Side-chain swaps in a nanobody against a Roseibium TPR protein

The target is a putative TPR domain-containing protein from Roseibium, possibly a single domain of it: MAEKLAEENEVFVSEGAVASTPLTEEDCRALKSLAAYQLRYGETDEAIALLLVNRRLWPEDMDTLRLLAQALLKTGHTDAAETILDELDDLDPRAAKSDKPLLLRSVVLLRRMKMTEARKAFLQYLNRRRSKGGMHAR

The starting nanobody, numbered sequentially rather than by an antibody scheme, is: EVQLVESGGGLVQPGGSLRLSCAASDYFFLIPEMGWYRQAPGKGREFVAAINFFGGTDYADSVKGRFTISRDNSKNTVYLQMNSLRAEDTAVYYCAAREFDIDSSTYWGQGTQVTVSS

Computed backbone of the complex, before any changes:
């Protein structure tokens, strides 16, 4: 699936007016799912490659940007991850303050030794996270 | 995926103390929340205590003042100091952790038996 999407994306991204098979929202979801699988169980560099393709083709897809920031942080690319998180803020400031982007921002801030800001973002993360599955941490 | 290794359970007399430990490994960045639950025979699993990465704690009313949760972020290890133990504290104690992941899953240890008996 990812290989087929990458081929169609390259055709779609080229300057040629080829409209026979533009990639769809279903293709975007499939690529994100494969990247998420690679991020959790496989190779993070492969996840990044898939997400960079997805970012080029769907530059405003919030899940793609979040997953990319996560993968970049996992591989130690804090500057690049911060850039992606800033793009999230610009595209949709309210979505950027949901639980997962807030935790990722907290990690960036921790790595930059900005402890007060990191704690603030982390507490916002906890407030947004659904915790009814077991824990009552505040 | 996150692995949780518990230790410190055992048999103790009423009024005694035990210290439970739980070490986490194979996590992404940090573990936002860690804690303890317990399950007595014939009962459902109940919350005991939790601690977040920055040290905020929460306790079940039944253990406040007797149990203290703490955490060492350099080792990703959570501790439960249990003082003034009572028969009703007898249960299997489970370590729990919430990690940042796509599923926002809660991970559980295998459990450690705590028995408070004369």
């Amino acid at each position: 699936m990812a290989e087929k999407l990458a081929e169609e994306n390259e055709v779609f991204v080229s300057e040629g007016a080829v409209a026979s098979t533009p990639l769809t929202e279903e293709d975007c979801r499939a690529l994100k799912s494969l990247a998420a699988y690679q991020l959790r169980y496989g190779e993070t560099d492969e996840a990044i490659a898939l997400l960079l393709v997805n970012r080029r083709l769907w530059p405003e897809d919030m899940d793609t940007l979040r997953l990319l920031a996560q993968a970049l942080l996992k591989t130690g690319h804090t500057d690049a991850a911060e850039t992606i998180l800033d793009e999230l803020d610009d595209l949709d400031p309210r979505a950027a303050k949901s639980d997962k982007p807030l935790l990722l921002r907290s990690v960036v801030l921790l790595r930059r030794m900005k402890m007060t800001e990191a704690r603030k973002a982390f507490l916002q993360y906890l407030n947004r996270r659904r915790s009814k599955g077991g824990m009552h941490a505040r | 995926e996150v692995q949780l290794v518990e230790s410190g359970g055992g048999l103790v007399q009423p009024g005694g103390s035990l210290r439970l430990s739980c070490a986490a490994s194979d996590y992404f960045f940090l573990i936002p929340e860690m804690g303890w639950y317990r399950q007595a025979p014939g009962k459902g699993r109940e919350f005991v205590a939790a601690i977040n990465f920055f040290g905020g704690t929460d306790y079940a009313d039944s253990v406040k003042g007797r149990f203290t949760i703490s955490r060492d972020n350099s080792k990703n290890t959570v501790y439960l100091q249990m003082n003034s133990l009572r028969a009703e504290d007898t249960a299997v104690y489970y370590c729990a952790a919430r990690e940042f992941d796509i599923d926002s899953s809660t991970y559980w240890g295998q459990g450690t038996q705590v028995t408070v008996s004369s």

All structures here are models, so every effect on binding is a prediction, not a measurement.

1. The starting design is the first baseline. Swapping p.Phe28Ile, p.Ala97Leu and p.Arg98Asn into it is computed to be unfavorable. In CDR1, Phe28 rests against target Leu39 and Lys74, whereas Ile28 only grazes Lys74. In CDR3, Asn98 removes a positive charge near target Arg129 but gives up the packing there, and Leu97, like the alanine, hardly reaches target Met135. The binder shifts, and its Phe29 leaves target Gln70, Leu73 and Leu104. New contacts from binder Leu30 and Ile31 apparently do not compensate.

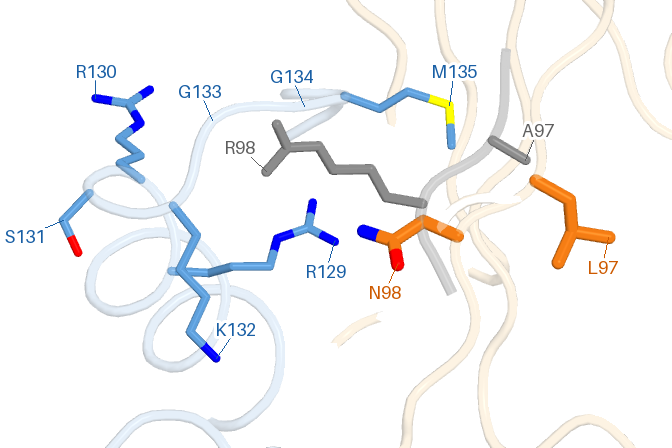
Swaps p.Arg98Asn and p.Ala97Leu beside target Arg129 and Met135, with old side chains in gray, new ones in orange and target residues in blue. Here and below, any dashes link polar atoms that lie close in one sampled model; the discussion ignores those that don't recur across predictions.

2. The design with p.Phe29Leu, p.Ile102Lys and p.Ser105Thr is favored by the calculation and becomes the baseline. Leu29 in CDR1 keeps the phenylalanine's contacts with target Leu73 and Lys74 but not those with Gln70, Leu104 and Val107. In CDR3, Ile102 touches target Ala36 and Leu67 and forms a backbone hydrogen bond to target Lys100, while Lys102 has no stable partner. Neither residue at binder position 105 engages the target. These changes are mostly losses, so the contacts do not explain the gain.

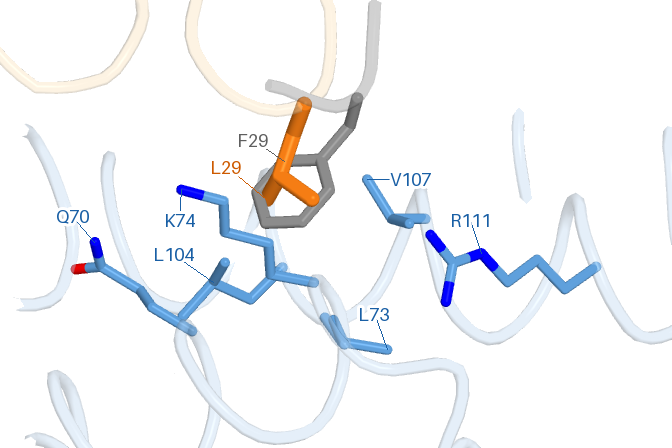
Swap p.Phe29Leu near target Gln70, Leu73, Lys74 and Val107.

3. Combining p.Asp26Asn, p.Pro32Gln and p.Phe100Val is expected to give a much weaker binder. No reliable binding arrangement emerges, so only the baseline's contacts can guide interpretation. Binder Asp26 has no lasting contact, but Pro32 in CDR1 lies against target Phe122 and Tyr125, and Phe100 in CDR3 covers target Gln70, Lys100, Leu103 and Leu104. A flexible, polar glutamine may suit the aromatic surface poorly, and valine may be too short for the leucines.

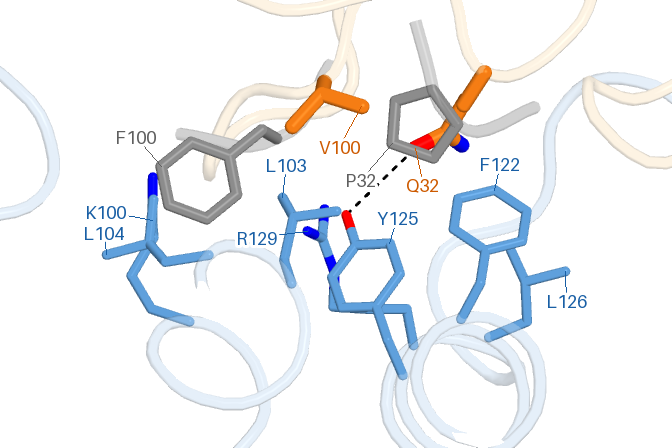
Swaps p.Phe100Val and p.Pro32Gln with target Leu103, Leu104, Phe122 and Tyr125.

4. The pair p.Pro32Phe and p.Phe100Val is strongly disfavored by the calculation. Again the binder cannot be placed with confidence. Phenylalanine could in principle complement target Phe122 and Tyr125, but it needs more room than proline and does not constrain the loop backbone. Because Val100 is also in the previous design, the effects of the two binder positions cannot be separated.

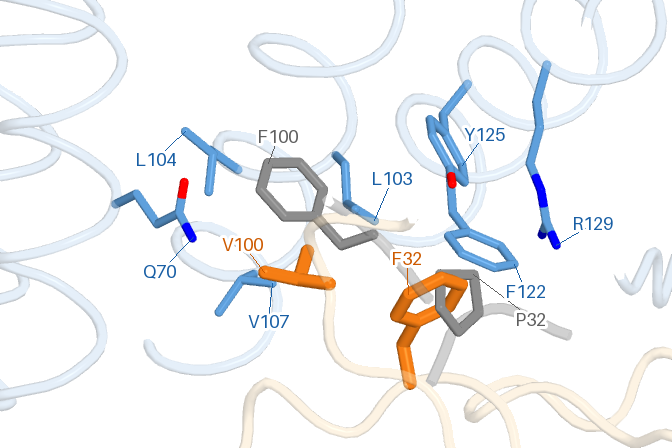
Swaps p.Phe100Val and p.Pro32Phe with target Leu103, Val107, Phe122 and Tyr125.

5. Together, p.Asn52Asp, p.Asp58Arg and p.Glu99Phe are computed to be highly unfavorable. The model leaves the docking unresolved. In the baseline's CDR2, Asn52 sits against target Phe122 and Leu126 and Asp58 hydrogen-bonds to target His136, while Glu99 in CDR3 brushes target Arg129. Placing a charge beside nonpolar side chains may be costly, as may removing acids that face an arginine-rich target.

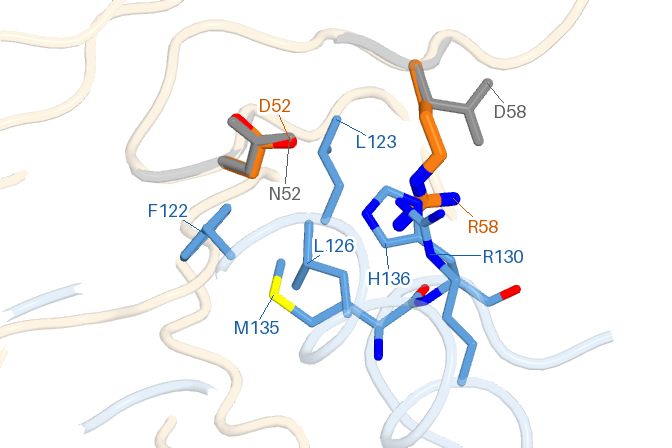
Swaps p.Asn52Asp and p.Asp58Arg, superimposed on the baseline's pose, near target Phe122, Leu126 and His136.

6. A much weaker binder is expected from p.Asp26Ser, p.Phe54Tyr and p.Asp103Glu. No dependable complex is obtained. Phe54 in CDR2 nestles among target Leu110, Ala118, Arg119 and Phe122, where an added hydroxyl might lack space or a partner. Asp103 in CDR3 forms a salt bridge with target Lys132 while lying near target Asp99, and a longer acid could upset that balance. Binder Asp26 has no evident interface role.

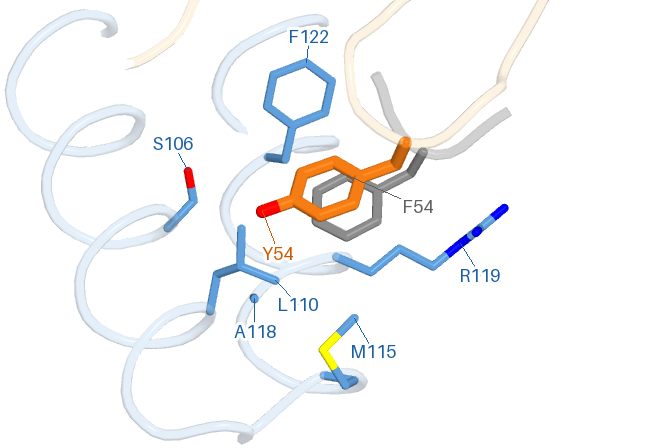
Swap p.Phe54Tyr among target Leu110, Ala118, Arg119 and Phe122.

7. The CDR3 swaps p.Arg98Glu, p.Phe100Ile, p.Asp103Asn and p.Thr106Tyr are computed to be favorable, and all pass into the baseline. Where Arg98 sets one positive charge against another, Glu98 forms a salt bridge with target Arg129 and a hydrogen bond to target Tyr125. Ile100 retains only target Leu103 from the phenylalanine's patch. Asn103 still touches target Lys132, without the salt bridge or the repulsion from target Asp99. Tyr106 reaches target Met135, which the threonine does not. Elsewhere, binder Leu30 gains target Phe122 and binder Pro32 regains target Leu103. The charge reversal is a plausible contributor, though no swap is tested alone.

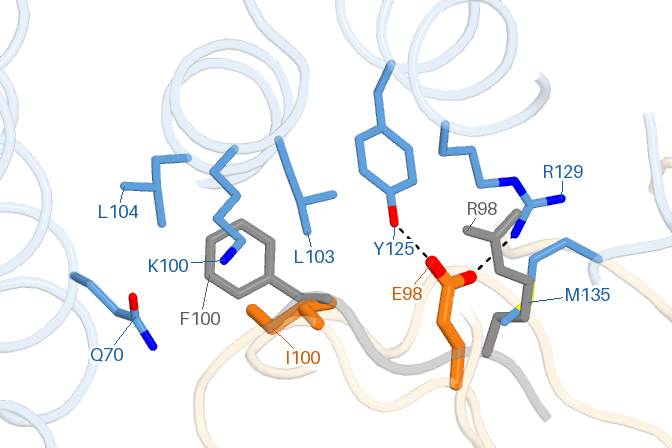
Swaps p.Arg98Glu and p.Phe100Ile with target Leu103, Tyr125, Arg129 and Met135.

8. The calculation strongly disfavors p.Leu30Tyr, p.Phe54Tyr, p.Glu98Asp and p.Asn103Arg. The binder's position becomes uncertain. Leu30 in CDR1 fits against target Leu103, Val107 and Phe122, a nonpolar surface that tyrosine could crowd, and Tyr54 again adds a hydroxyl to the CDR2 contact. Asp98 keeps its charge but may fall short of target Tyr125 and Arg129. Arg103 puts a positive charge where the asparagine meets target Lys132. Any of these could contribute.

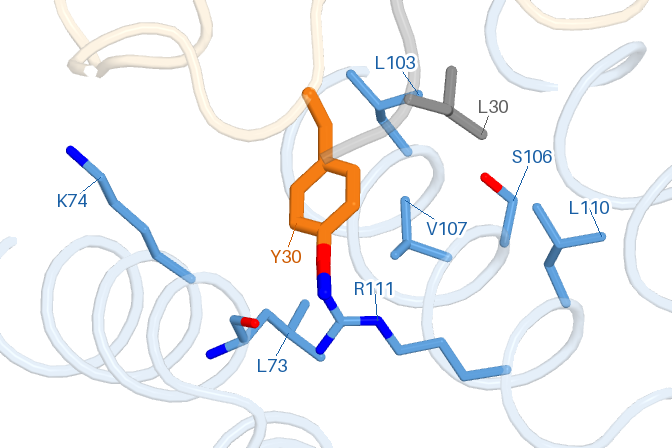
Swap p.Leu30Tyr near target Leu103, Val107 and Leu110.

9. Restoring two starting residues, through p.Glu98Arg and p.Lys102Ile, is expected to yield a far weaker binder. Arg98 trades the salt bridge to target Arg129 for repulsion and loses the hydrogen bond to target Tyr125. Ile102 looks locally helpful: it removes the lysine's positive charge from beside target Arg40, touches target Leu67 and recovers the backbone bond to target Lys100. Binder Leu30, however, loses target Leu103 and Phe122. The result fits a preference for glutamate at binder position 98, although isoleucine at 102 may share the cost.

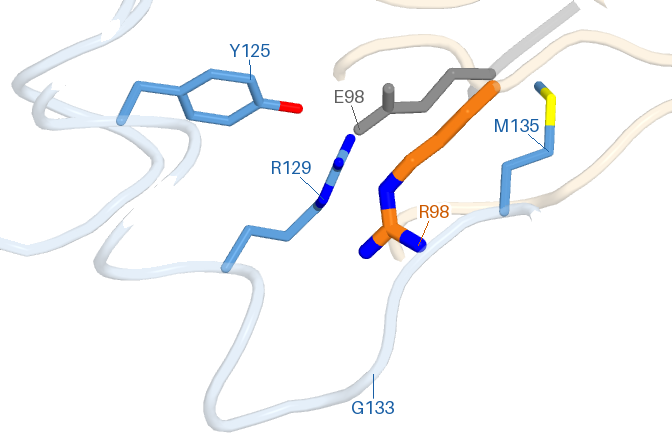
Swap p.Glu98Arg beside target Tyr125 and Arg129.

10. With p.Asp58Tyr, p.Glu98Ser, p.Ile100Val and p.Ser104Val, the design is computed to be very unfavorable. Tyr58 and Val100 keep their predecessors' contacts with target His136 and Leu103, respectively. Ser98 hydrogen-bonds to target Arg129 but supplies neither the salt bridge nor the bond to target Tyr125. Ser104 in CDR3 hydrogen-bonds to the backbone of target Lys132 and Gly133, whereas Val104, lacking a hydroxyl, merely skims Lys132. Weaker polar anchoring of CDR3 is a reasonable explanation.

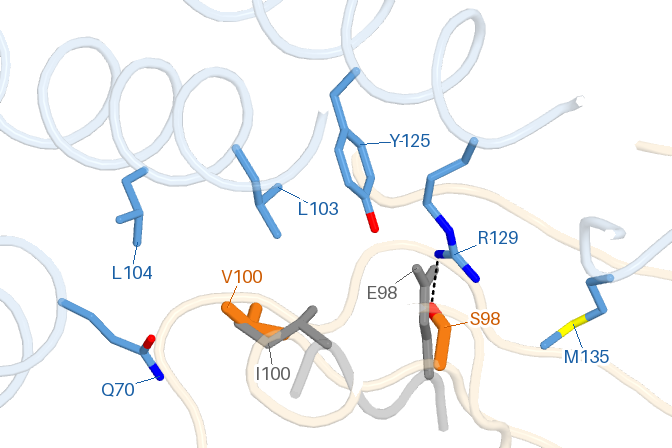
Swaps p.Ile100Val and p.Glu98Ser with target Leu103, Tyr125 and Arg129.

11. The swaps p.Lys102Phe and p.Tyr106Leu are heavily disfavored by the calculation. Phe102 lies against target Lys100 instead of Arg40, and Leu106 keeps the tyrosine's contact with target Met135. The binder moves, and its Leu30 again loses target Leu103 and Phe122. As in design 9, a hydrophobic residue at binder position 102 relieves an apparent repulsion without an overall benefit. The cost may lie in how the whole binder sits.

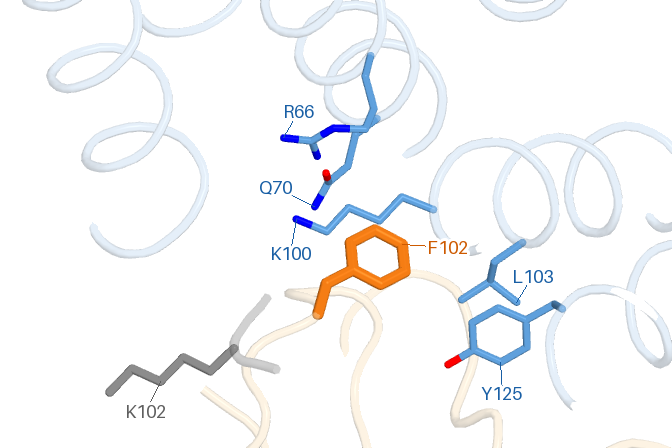
Swap p.Lys102Phe, with the baseline binder superimposed on the new pose, near target Arg66, Gln70 and Lys100.

12. The design carrying p.Leu29Ile, p.Gly56Arg and p.Asp58Glu is expected to be a weaker binder. Leu29 now spans target Gln70, Leu73, Lys74 and Val107, but Ile29, branched closer to the backbone, touches only Val107. In CDR2, Gly56 lightly contacts target Ala137 and Arg138, while Arg56 finds no partner. Glu58 stays against target His136 and adds a hydrogen bond. Reduced CDR1 packing could matter, but design 2 shows that fewer contacts at binder position 29 need not bring a penalty.

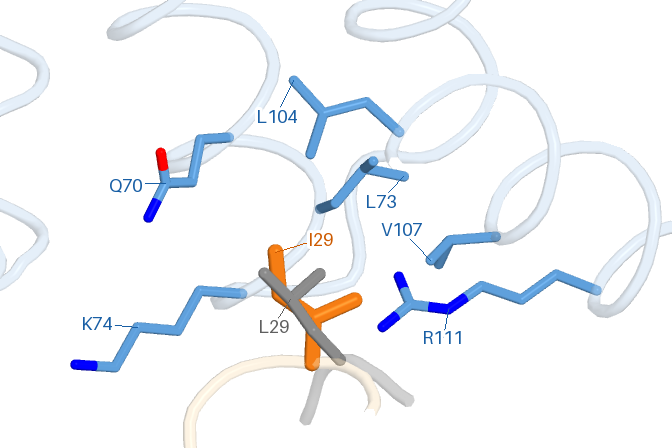
Swap p.Leu29Ile near target Gln70, Leu73, Lys74 and Val107.

13. The set p.Asn52Ala, p.Phe54Tyr, p.Ile100Ser and p.Asp101Asn is computed to be strongly unfavorable. It yields no trustworthy docking. Ala52 cannot reproduce the asparagine's hydrogen bond to the backbone of target Arg138, and Ser100 offers little nonpolar surface to target Leu103. Asn101 neutralizes a CDR3 acid that hydrogen-bonds to target Gln70. Tyr54 again accompanies a large predicted loss, though always alongside other swaps.

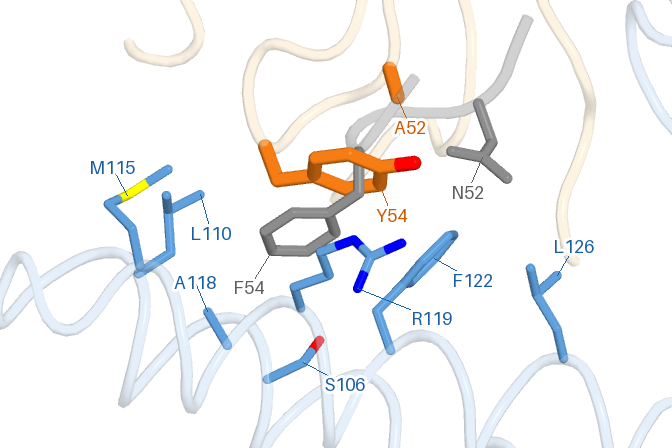
Swaps p.Phe54Tyr and p.Asn52Ala among target Leu110, Arg119, Phe122 and Leu126.

14. Introducing p.Pro32Trp, p.Phe54Val and p.Asp101Glu is expected to make a much weaker binder. Here too the complex is ill defined. Tryptophan may overfill the proline's site against target Leu103, Phe122 and Tyr125, while valine may underfill the phenylalanine's site between target Leu110 and Arg119. The longer Glu101 could also disturb the hydrogen bond to target Gln70.

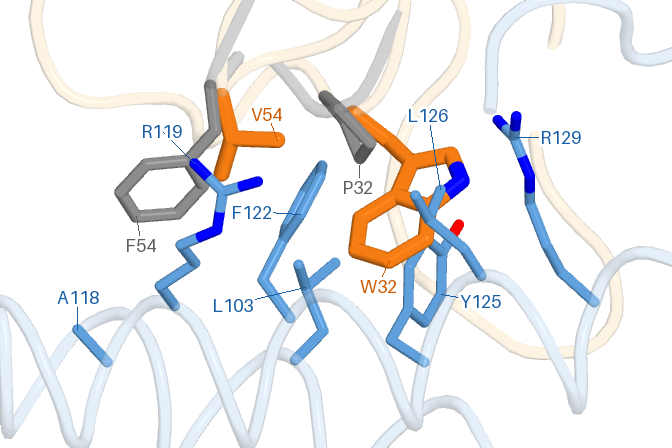
Swaps p.Pro32Trp and p.Phe54Val, superimposed on the baseline's pose, near target Arg119, Phe122 and Tyr125.

15. The calculation favors p.Asn52Thr with p.Glu99Asp, and both are kept. Thr52 gives up the hydrogen bond to the backbone of target Arg138 but contacts target Leu126 as well as Phe122, perhaps through its methyl group. Asp99 in the binder preserves the glutamate's salt bridge with target Arg40. Binder Glu33 moves its hydrogen bonding from the backbone of target His136 and Ala137 to that of Met135, which framework Tyr37 also engages. Some similar changes appear in design 12, so these rearrangements alone do not explain the gain.

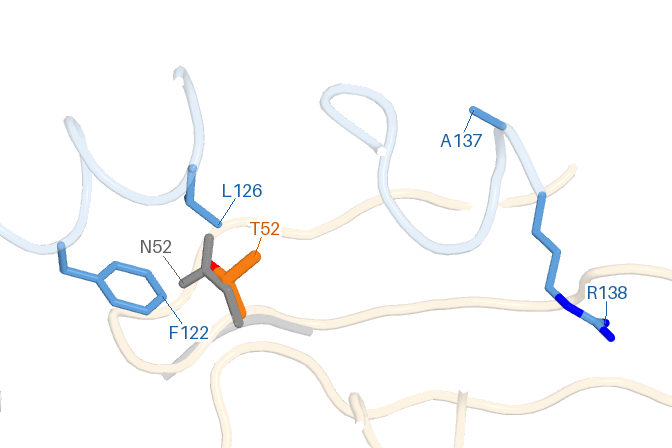
Swap p.Asn52Thr near target Phe122, Leu126 and Arg138.

Design 15 is the best overall, combining the swaps of designs 2, 7 and 15. It has a confidently modeled interface and is expected to be a much stronger binder than the starting nanobody.

Its sequence is: EVQLVESGGGLVQPGGSLRLSCAASDYFLLIPEMGWYRQAPGKGREFVAAITFFGGTDYADSVKGRFTISRDNSKNTVYLQMNSLRAEDTAVYYCAAEDIDKNSTYYWGQGTQVTVSS

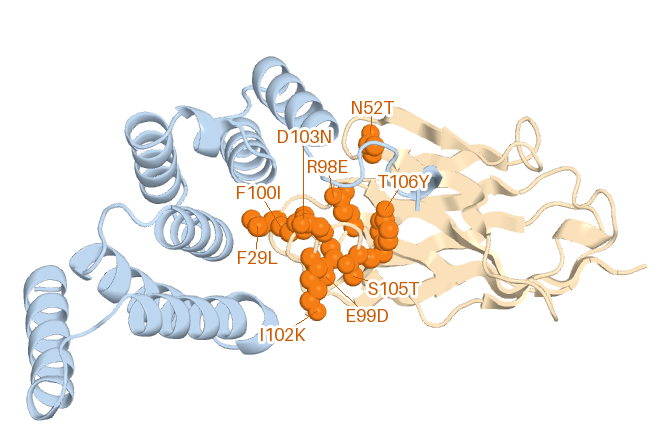
The final complex, with the target in pale blue, the binder in pale orange and side chains that differ from the start as orange spheres.

The predictions favor closely fitted nonpolar side chains against the target's helices, flanked by acids that meet its arginines. Binder Leu30, Pro32, Thr52, Phe53, Phe54 and Ile100 cover the surface formed by target Leu103, Val107, Leu110, Phe122, Tyr125 and Leu126, while binder Phe28 and Leu29 extend toward target Leu73 and Lys74. Glutamates at binder positions 33 and 98 pair with target Arg129, and aspartates at 99 and 101 pair with target Arg40. The aromatic binder residues Tyr37, Phe47 and Tyr106 gather around target Met135, with binder Asp58 hydrogen-bonding to target His136.

On the binder, the calculations argue against replacing Pro32 with larger residues, changing Phe54 even to tyrosine, shrinking position 100 below isoleucine, exchanging Glu98 for a shorter or positive residue, and making Lys102 hydrophobic. Because every swap is tested in combination, these are tendencies across designs, and no single residue's effect is established.